# A nanobody against precorrin-2 dehydrogenase

Our target is precorrin-2 dehydrogenase from Halodesulfurarchaeum, possibly just one domain of it. The site spans several helices rich in charged side chains, a short, largely nonpolar strand and neighbouring loops.

Target sequence: MIPLFHDFTDRRVVIFGGGAVAARKAALFATEAEVVVPSLAFHERFSEIDCRLHRTQIDGDLAAWYADDAFLVIPATDDAELNDRIAARAAEQGALVNRVDEAGRTITPSVIAGDNLTVGIATGGGSPAVSKYLRQQLEAEFETLDPMVELQSELRERAEDLPSAARREFLWDVLEDDRIHETLEAGKFEQARTLAMEHHP

Starting nanobody: EVQLVESGGGLVQAGGSLRLSCAASGSFNGILTIGWYRQAPGKQRVVVASILNRSIKLYSNSVKGRFTISRDNAKNTVYLQMNSLKPEDTAVYYCWLEDYDDVDYWGQGTQVTVSS

Predicted structure:
């Protein structure tokens, strides 16, 4: 399994089904993609999600129709046989298929997302406990590393005139400064910037 | 045991503001989604706003532009800043948390009453 991040700008995602799992998937993809959800009924969470709801009964012909020009199809009905047919028809149209009811060739991993940093975790279903443990460790780091991305971006611009090696050394010195980590964790971004500039050659 | 403790409700005039908070504690498998539902008298409970995956903020159309949701991850606390309140915002507001095992947890609710 090889991880990829896709830019979903101007991409269409079709989610078949209107349950809680479908709503969670729609919330994620609607941040970037055009999301269309064909279903007979819709979970109340859809009222906060910016997507197109199409009230309709789903069958294999309709699945093929929606999958035309879809970048990603997510079969998420409560009918496993229907989900199999949706997956098959979507694959025939060349869409990526993300299965929610069984392992497939395309997965949506566990995601930790901040303002600046995104991390996906996947074990291929091998160990939910290891995934949970790793998530807990990473979430603890996220409070400092997410704002550090923003700080590093500013510092790189301020160090634009430095030779490449000096700029890298400056940026790494900032990454390794415990005072800056503590300051960012405390939410004191301006103080962190001041401390970081002490490293500037 | 998982507890969600809401605060900040009350009576306010139309056009006014309130800030709700909800502190989550106990033994849950992380926070996949945390947010707010509301239930007006005689109506079904409906979603107001939520935060998915620590940072993705979602709002129902009825509150978009007026309400702001935020989260303090270190304290496991979610906030709802409610501005430009209208009488139709009158409801019991429930804190809601979905963990990574798809288990839903609910608070006891806090009353918000907006007088005309």

Numbering runs sequentially along each chain, with no antibody scheme, and every replacement is in the nanobody. All structures and effects on binding here are computed, not measured.

## CDR2 and the charged partners

We begin with S55Q in CDR2. The serine hydrogen-bonds to the backbone of the target's A113 and rests against G114. My guess, from the prediction, is that S55Q leaves binding about unchanged. Glutamine lies against both residues and bonds to the G114 backbone instead, apparently an even trade. The starting design remains the current lead.

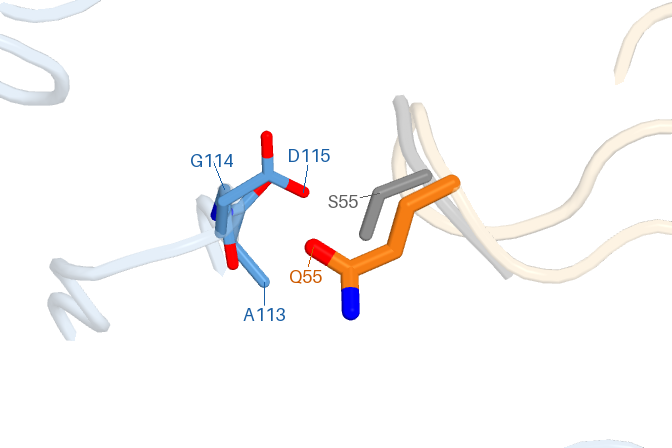
S55Q beside target A113, G114 and D115, with the old side chain gray, the new one orange and the target's residues blue. In every panel, a dashed line is a polar contact in that particular model; the description keeps to bonds found in a majority of the models.

Next come N53D, Y59M and E98S. N53 skims the target's L28, V111 and A113, Y59 skims S47 and E48, and E98 in CDR3 forms salt bridges with R24 and R45. The predicted effect on binding, against the current lead, is a large reduction. The model cannot place this variant reliably. Losing the acid between two arginines is a plausible cause, though not an isolated one.

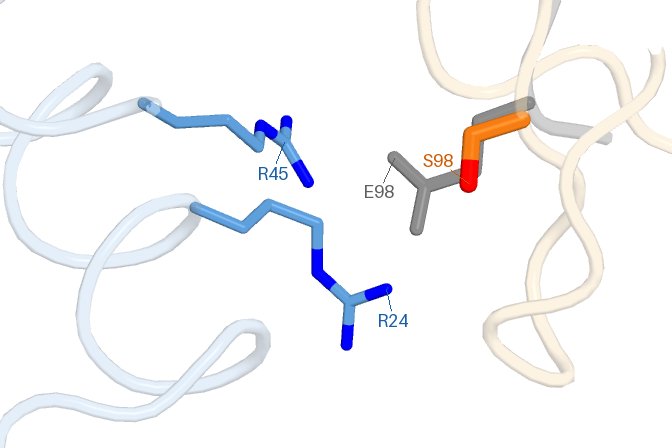
E98S near target R24 and R45, with the variant laid onto the earlier pose.

Now take S50E with Y100E. S50 hydrogen-bonds to the target's E48, while Y100 bonds to and leans on R135. Seemingly, this variant's predicted affinity is far lower than the current lead's. No dependable pose emerges. Glutamate at 50 would face another acid, and at 100 it gives up an aromatic surface; either could hurt.

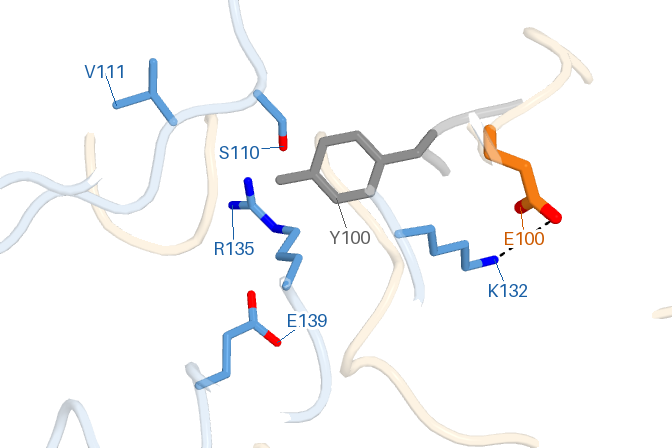
Y100E with target V111, K132, R135 and E139.

L58H replaces a CDR2 leucine lying against the target's E48. It yields a binder predicted to grip more firmly, and becomes the current lead. Histidine keeps that contact, reaches the target's A27 and hydrogen-bonds to its backbone, although the nanobody's N73 loses its bond to E143. A ring that both packs and bonds probably suits this partly polar spot.

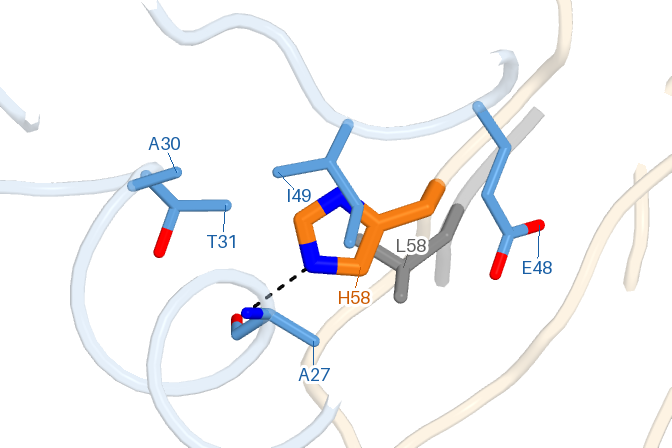
L58H among target A27, T31, E48 and I49.

The next step combines S50R, I56V and K57Q. S50 bonds to the target's E48, partly through backbone; I56 grazes A27, L28 and T31; K57 grazes T31. If I had to sum up the prediction, it'd be much worse. The placement is uncertain. Arginine opposite glutamate sounds attractive, but it may be too large for the serine's space.

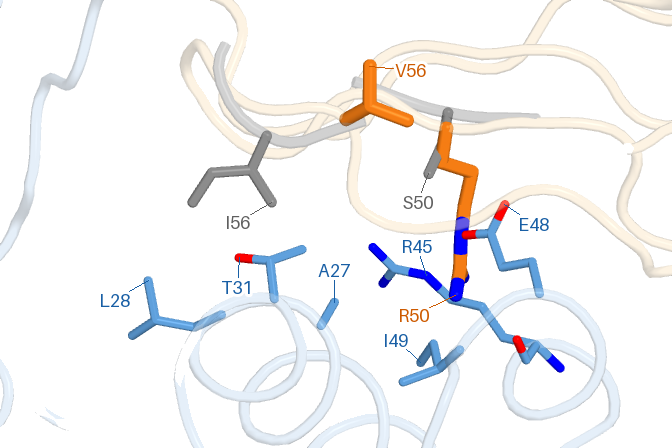
S50R and I56V near target A27, L28, T31 and E48, with the variant laid onto the earlier pose.

Consider L52V, S55Q and D102G. L52 sits on the target's A27 and L28, S55 now only brushes A113 through D115, and D102 forms a salt bridge with R24. My guess, following the model, is that the trio strengthens binding, so all three enter the current lead.

V52 and G102 hardly reach the target, while Q55 settles on A113 and G114. The nanobody's R54 and Y100 gain hydrogen bonds to the backbones of A113 and V111, respectively. S55Q alone was neutral earlier, so perhaps the smaller side chains let the loops reseat, but none can claim the credit individually.

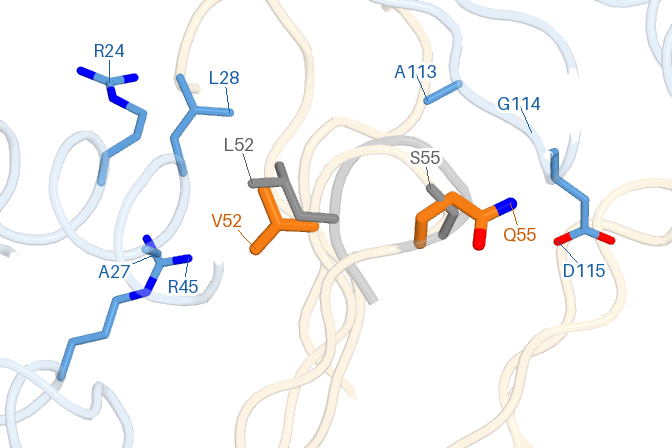
S55Q and L52V with target A27, L28, A113 and G114.

## Across the three loops and the target's strand

We move to F28L, N53D and Y100Q. The nanobody's F28 has no steady partner, and N53 still skims its nonpolar patch. Y100 engages the target's R135 and the V111 backbone. The computed effect on binding is a steep reduction, without a trustworthy pose. Glutamine may be a poor substitute for tyrosine's reach and ring, and aspartate may dislike nonpolar neighbours.

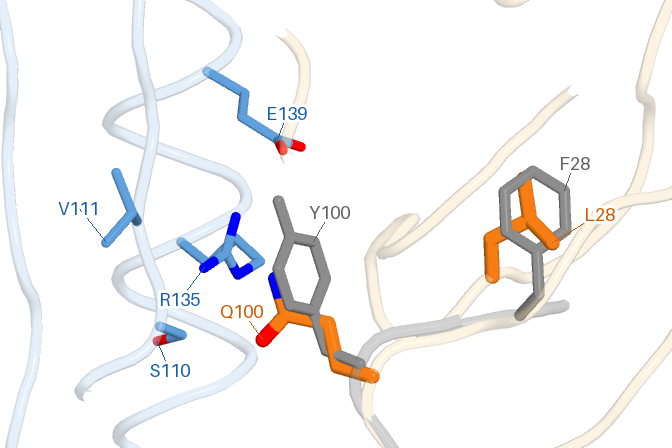
Y100Q and F28L, with target V111, R135 and E139 drawn and the variant laid onto the earlier pose.

V52Y, N53V and H58N all fall in CDR2. V52 and N53 lightly touch the target around L28, while H58 holds A27 and E48. Seemingly, modelled affinity drops far below the current lead's. The model settles on no clear arrangement. Tyrosine could crowd position 52, and asparagine may not reproduce histidine's fit.

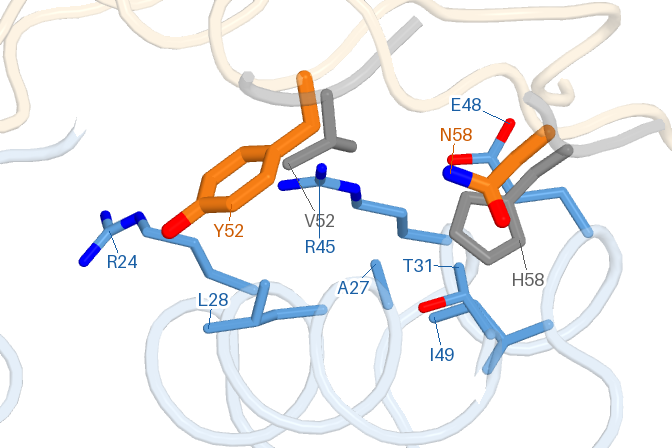
H58N and V52Y near target A27, L28, R45 and E48.

Y59R changes a tyrosine that only grazes the target's E48. It yields a binder expected to grip far less firmly, with no reliable placement. So faint a contact doesn't explain that; the tyrosine may support the nanobody's own structure.

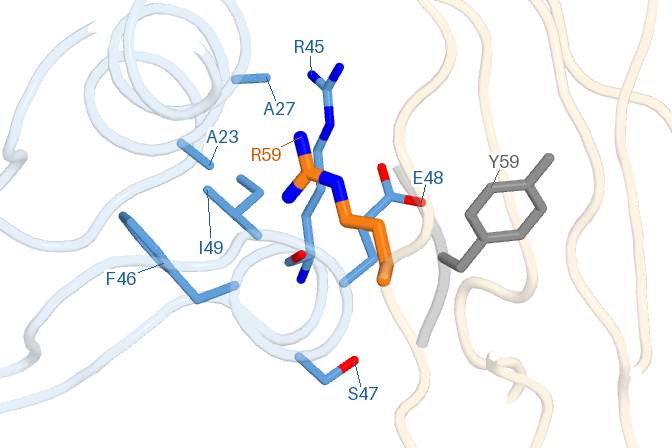
Y59R near target R45, S47 and E48, with the variant laid onto the earlier pose.

Now we pair L32Y with H58M. L32 in CDR1 rests on the target's R24, and H58 bonds to the A27 backbone. In a word, the prediction is worse. Y32 still meets R24, and M58 still covers A27 and E48, but without the hydrogen bond. The nanobody's R54 also loses its bond to A113, while N73 and D99 gain bonds to E143 and R24. Histidine's missing bond is a reasonable suspect, given the L58H result.

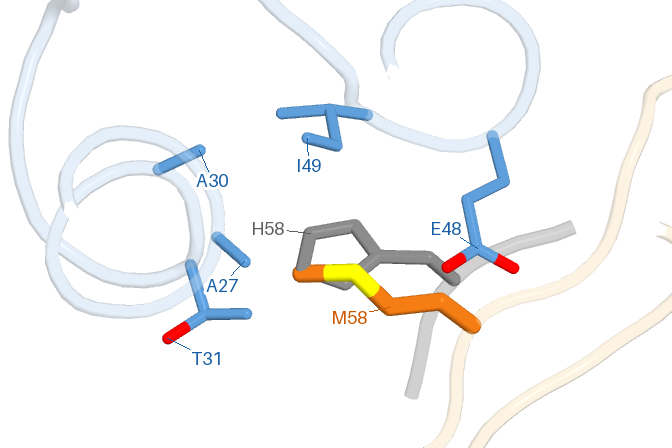
H58M among target A27, T31, E48 and I49.

N29F replaces a CDR1 asparagine lying against the target's K132. My guess, on the computed evidence, is that it greatly weakens binding. F29 moves to the target's F142 and E143 and makes a backbone-to-backbone bond with A113, while the nanobody's R54 loses contact with F142. The new ring seems to displace a useful neighbour.

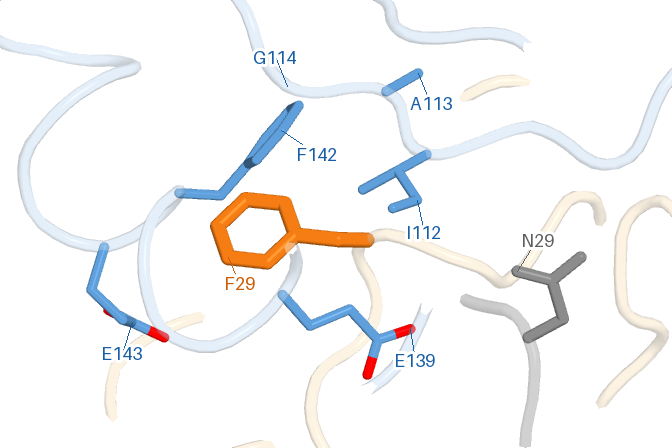
N29F near target A113, F142 and E143, with the old binder laid onto the new pose.

I56P alters an isoleucine now nestled against the target's L28 and T31. The predicted effect is a large reduction in binding, and the pose becomes uncertain. Proline restricts the backbone and removes its amide hydrogen, so it may distort CDR2 as well as sacrifice packing.

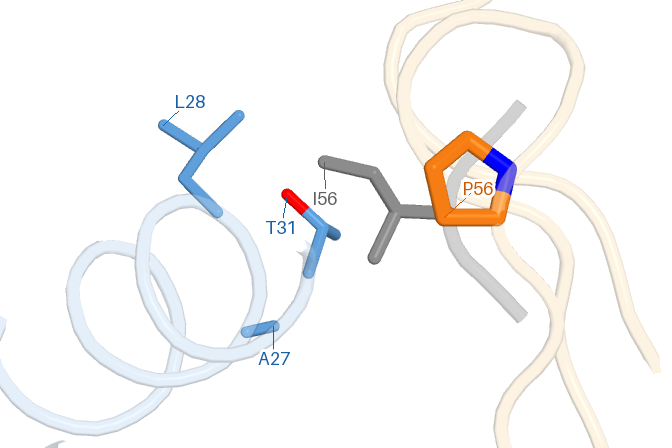
I56P beside target A27, L28 and T31.

Then come K57Q and Y100K. K57 brushes the target's T31; Y100 holds V111 and R135. Seemingly, predicted affinity is much lower than the current lead's. No convincing pose appears. Lysine would bring positive charge up to R135 and lose the ring, though K57Q could contribute too.

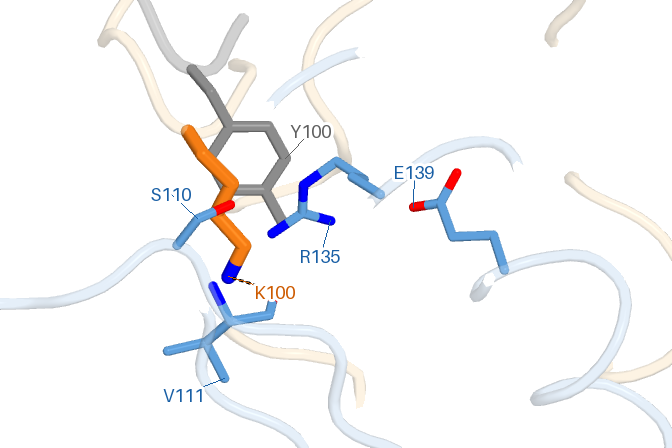
Y100K with target S110, V111, R135 and E139.

## Around the target's R24 and L28

Take L32F and N53L together. L32 rests on the target's R24, and N53 only skims L28, V111 and A113. The pair yields a binder predicted to grip more firmly, and both join the current lead.

L53 now packs against all three nonpolar residues, and F32 stays on R24. The nanobody's D99 and Y100 gain backbone hydrogen bonds to R24, while R54's bond and Q55's packing with A113 go. Leucine plausibly fills a greasy patch, and an aromatic ring can suit arginine, but their contributions aren't separated.

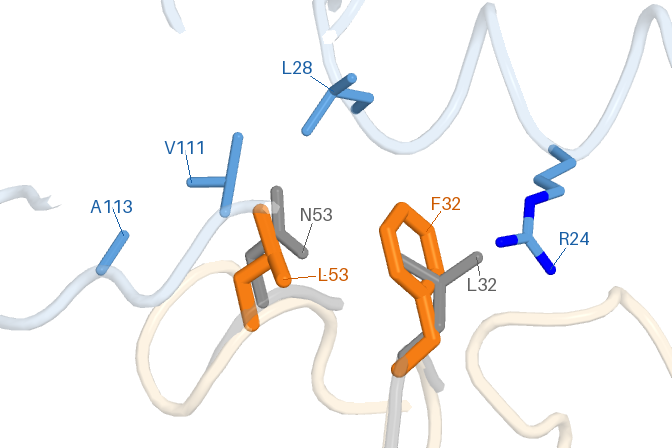
N53L and L32F with target R24, L28, V111 and A113.

Next are F32L, S50G and D99F. F32 lies on the target's R24, D99 bonds to it through backbone, and S50 bonds to E48. Summed up, the prediction is far worse. With no dependable pose, I can only suggest that losing serine's hydroxyl and disturbing the R24 contacts are costly.

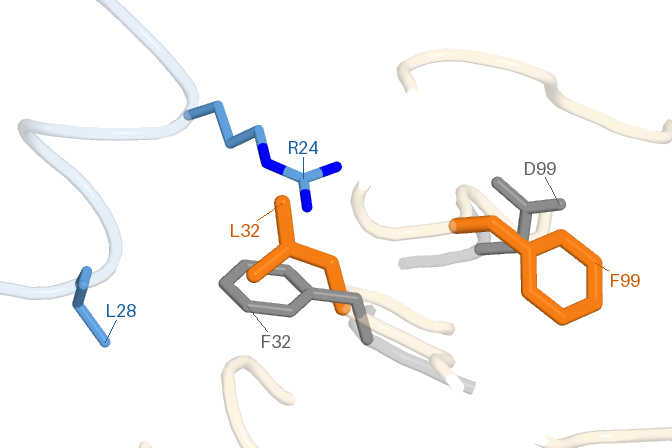
F32L and D99F near target R24 and L28, with the variant laid onto the earlier pose.

Now try F32L, L53Y and Y100V. F32 meets the target's R24, L53 covers the nonpolar patch, and Y100 links R24, V111 and R135. My guess, from the model, is that this sharply weakens binding.

L32 and Y53 keep their positions' partners, but V100 retains only R135. The nanobody's N29 and D99 lose hydrogen bonds to R135 and R24, and V52 leaves L28. R54 gains contact with I112 and a salt bridge to E139, apparently too little compensation. Losing Y100's bonds may matter most, though it isn't isolated.

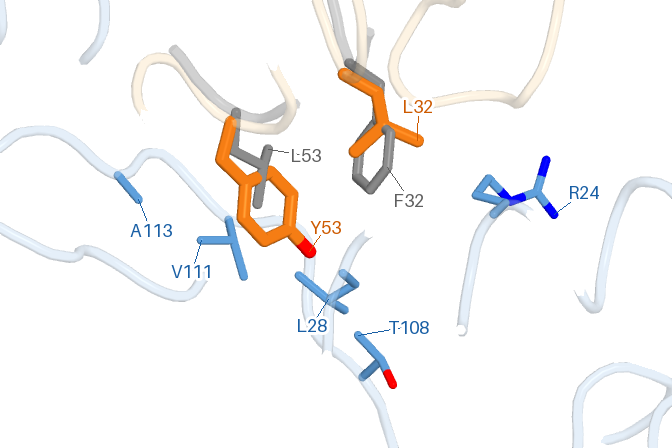
L53Y and F32L with target R24, L28, V111 and A113.

## What this target wants

The best design carries L32F, L52V, N53L, S55Q, L58H and D102G. It is predicted to bind far better than the start, with moderate confidence in the interface.

Final nanobody: EVQLVESGGGLVQAGGSLRLSCAASGSFNGIFTIGWYRQAPGKQRVVVASIVLRQIKHYSNSVKGRFTISRDNAKNTVYLQMNSLKPEDTAVYYCWLEDYDGVDYWGQGTQVTVSS

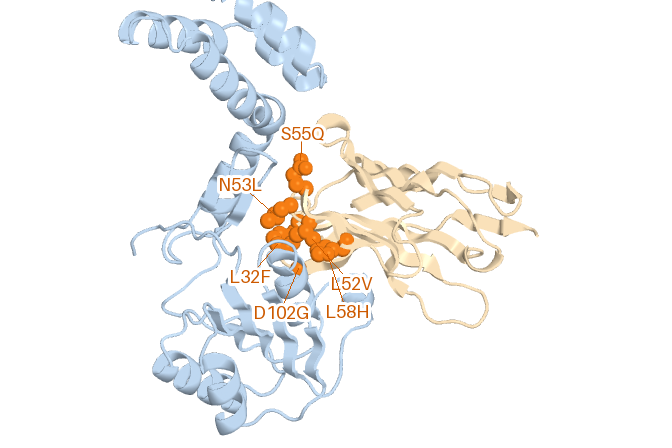
The whole final complex, with the target pale blue, the binder pale orange and side chains that differ from the start as orange spheres.

The predictions favor moderately sized nonpolar side chains at nanobody positions 52, 53 and 56, covering the target's A27, L28, T31, V111 and A113. At 58 they favor histidine, which packs while bonding to the A27 backbone; this is the only gain traced to a single replacement.

Around that core, the favored design sets F32, E98 and the D99 backbone against the target's R24, with W96 and E98 on R45. The small hydroxyl of S50 meets E48, R54 pairs with E143, and Y100 spans R24, V111 and R135. Every variant that replaced S50 or Y100 fared far worse, although always alongside other changes.

The clearest predicted things to avoid are phenylalanine at 29, proline at 56 and arginine at 59. Charge matching alone is a weak guide: the models favor side chains that fit their space and preserve their neighbours' contacts.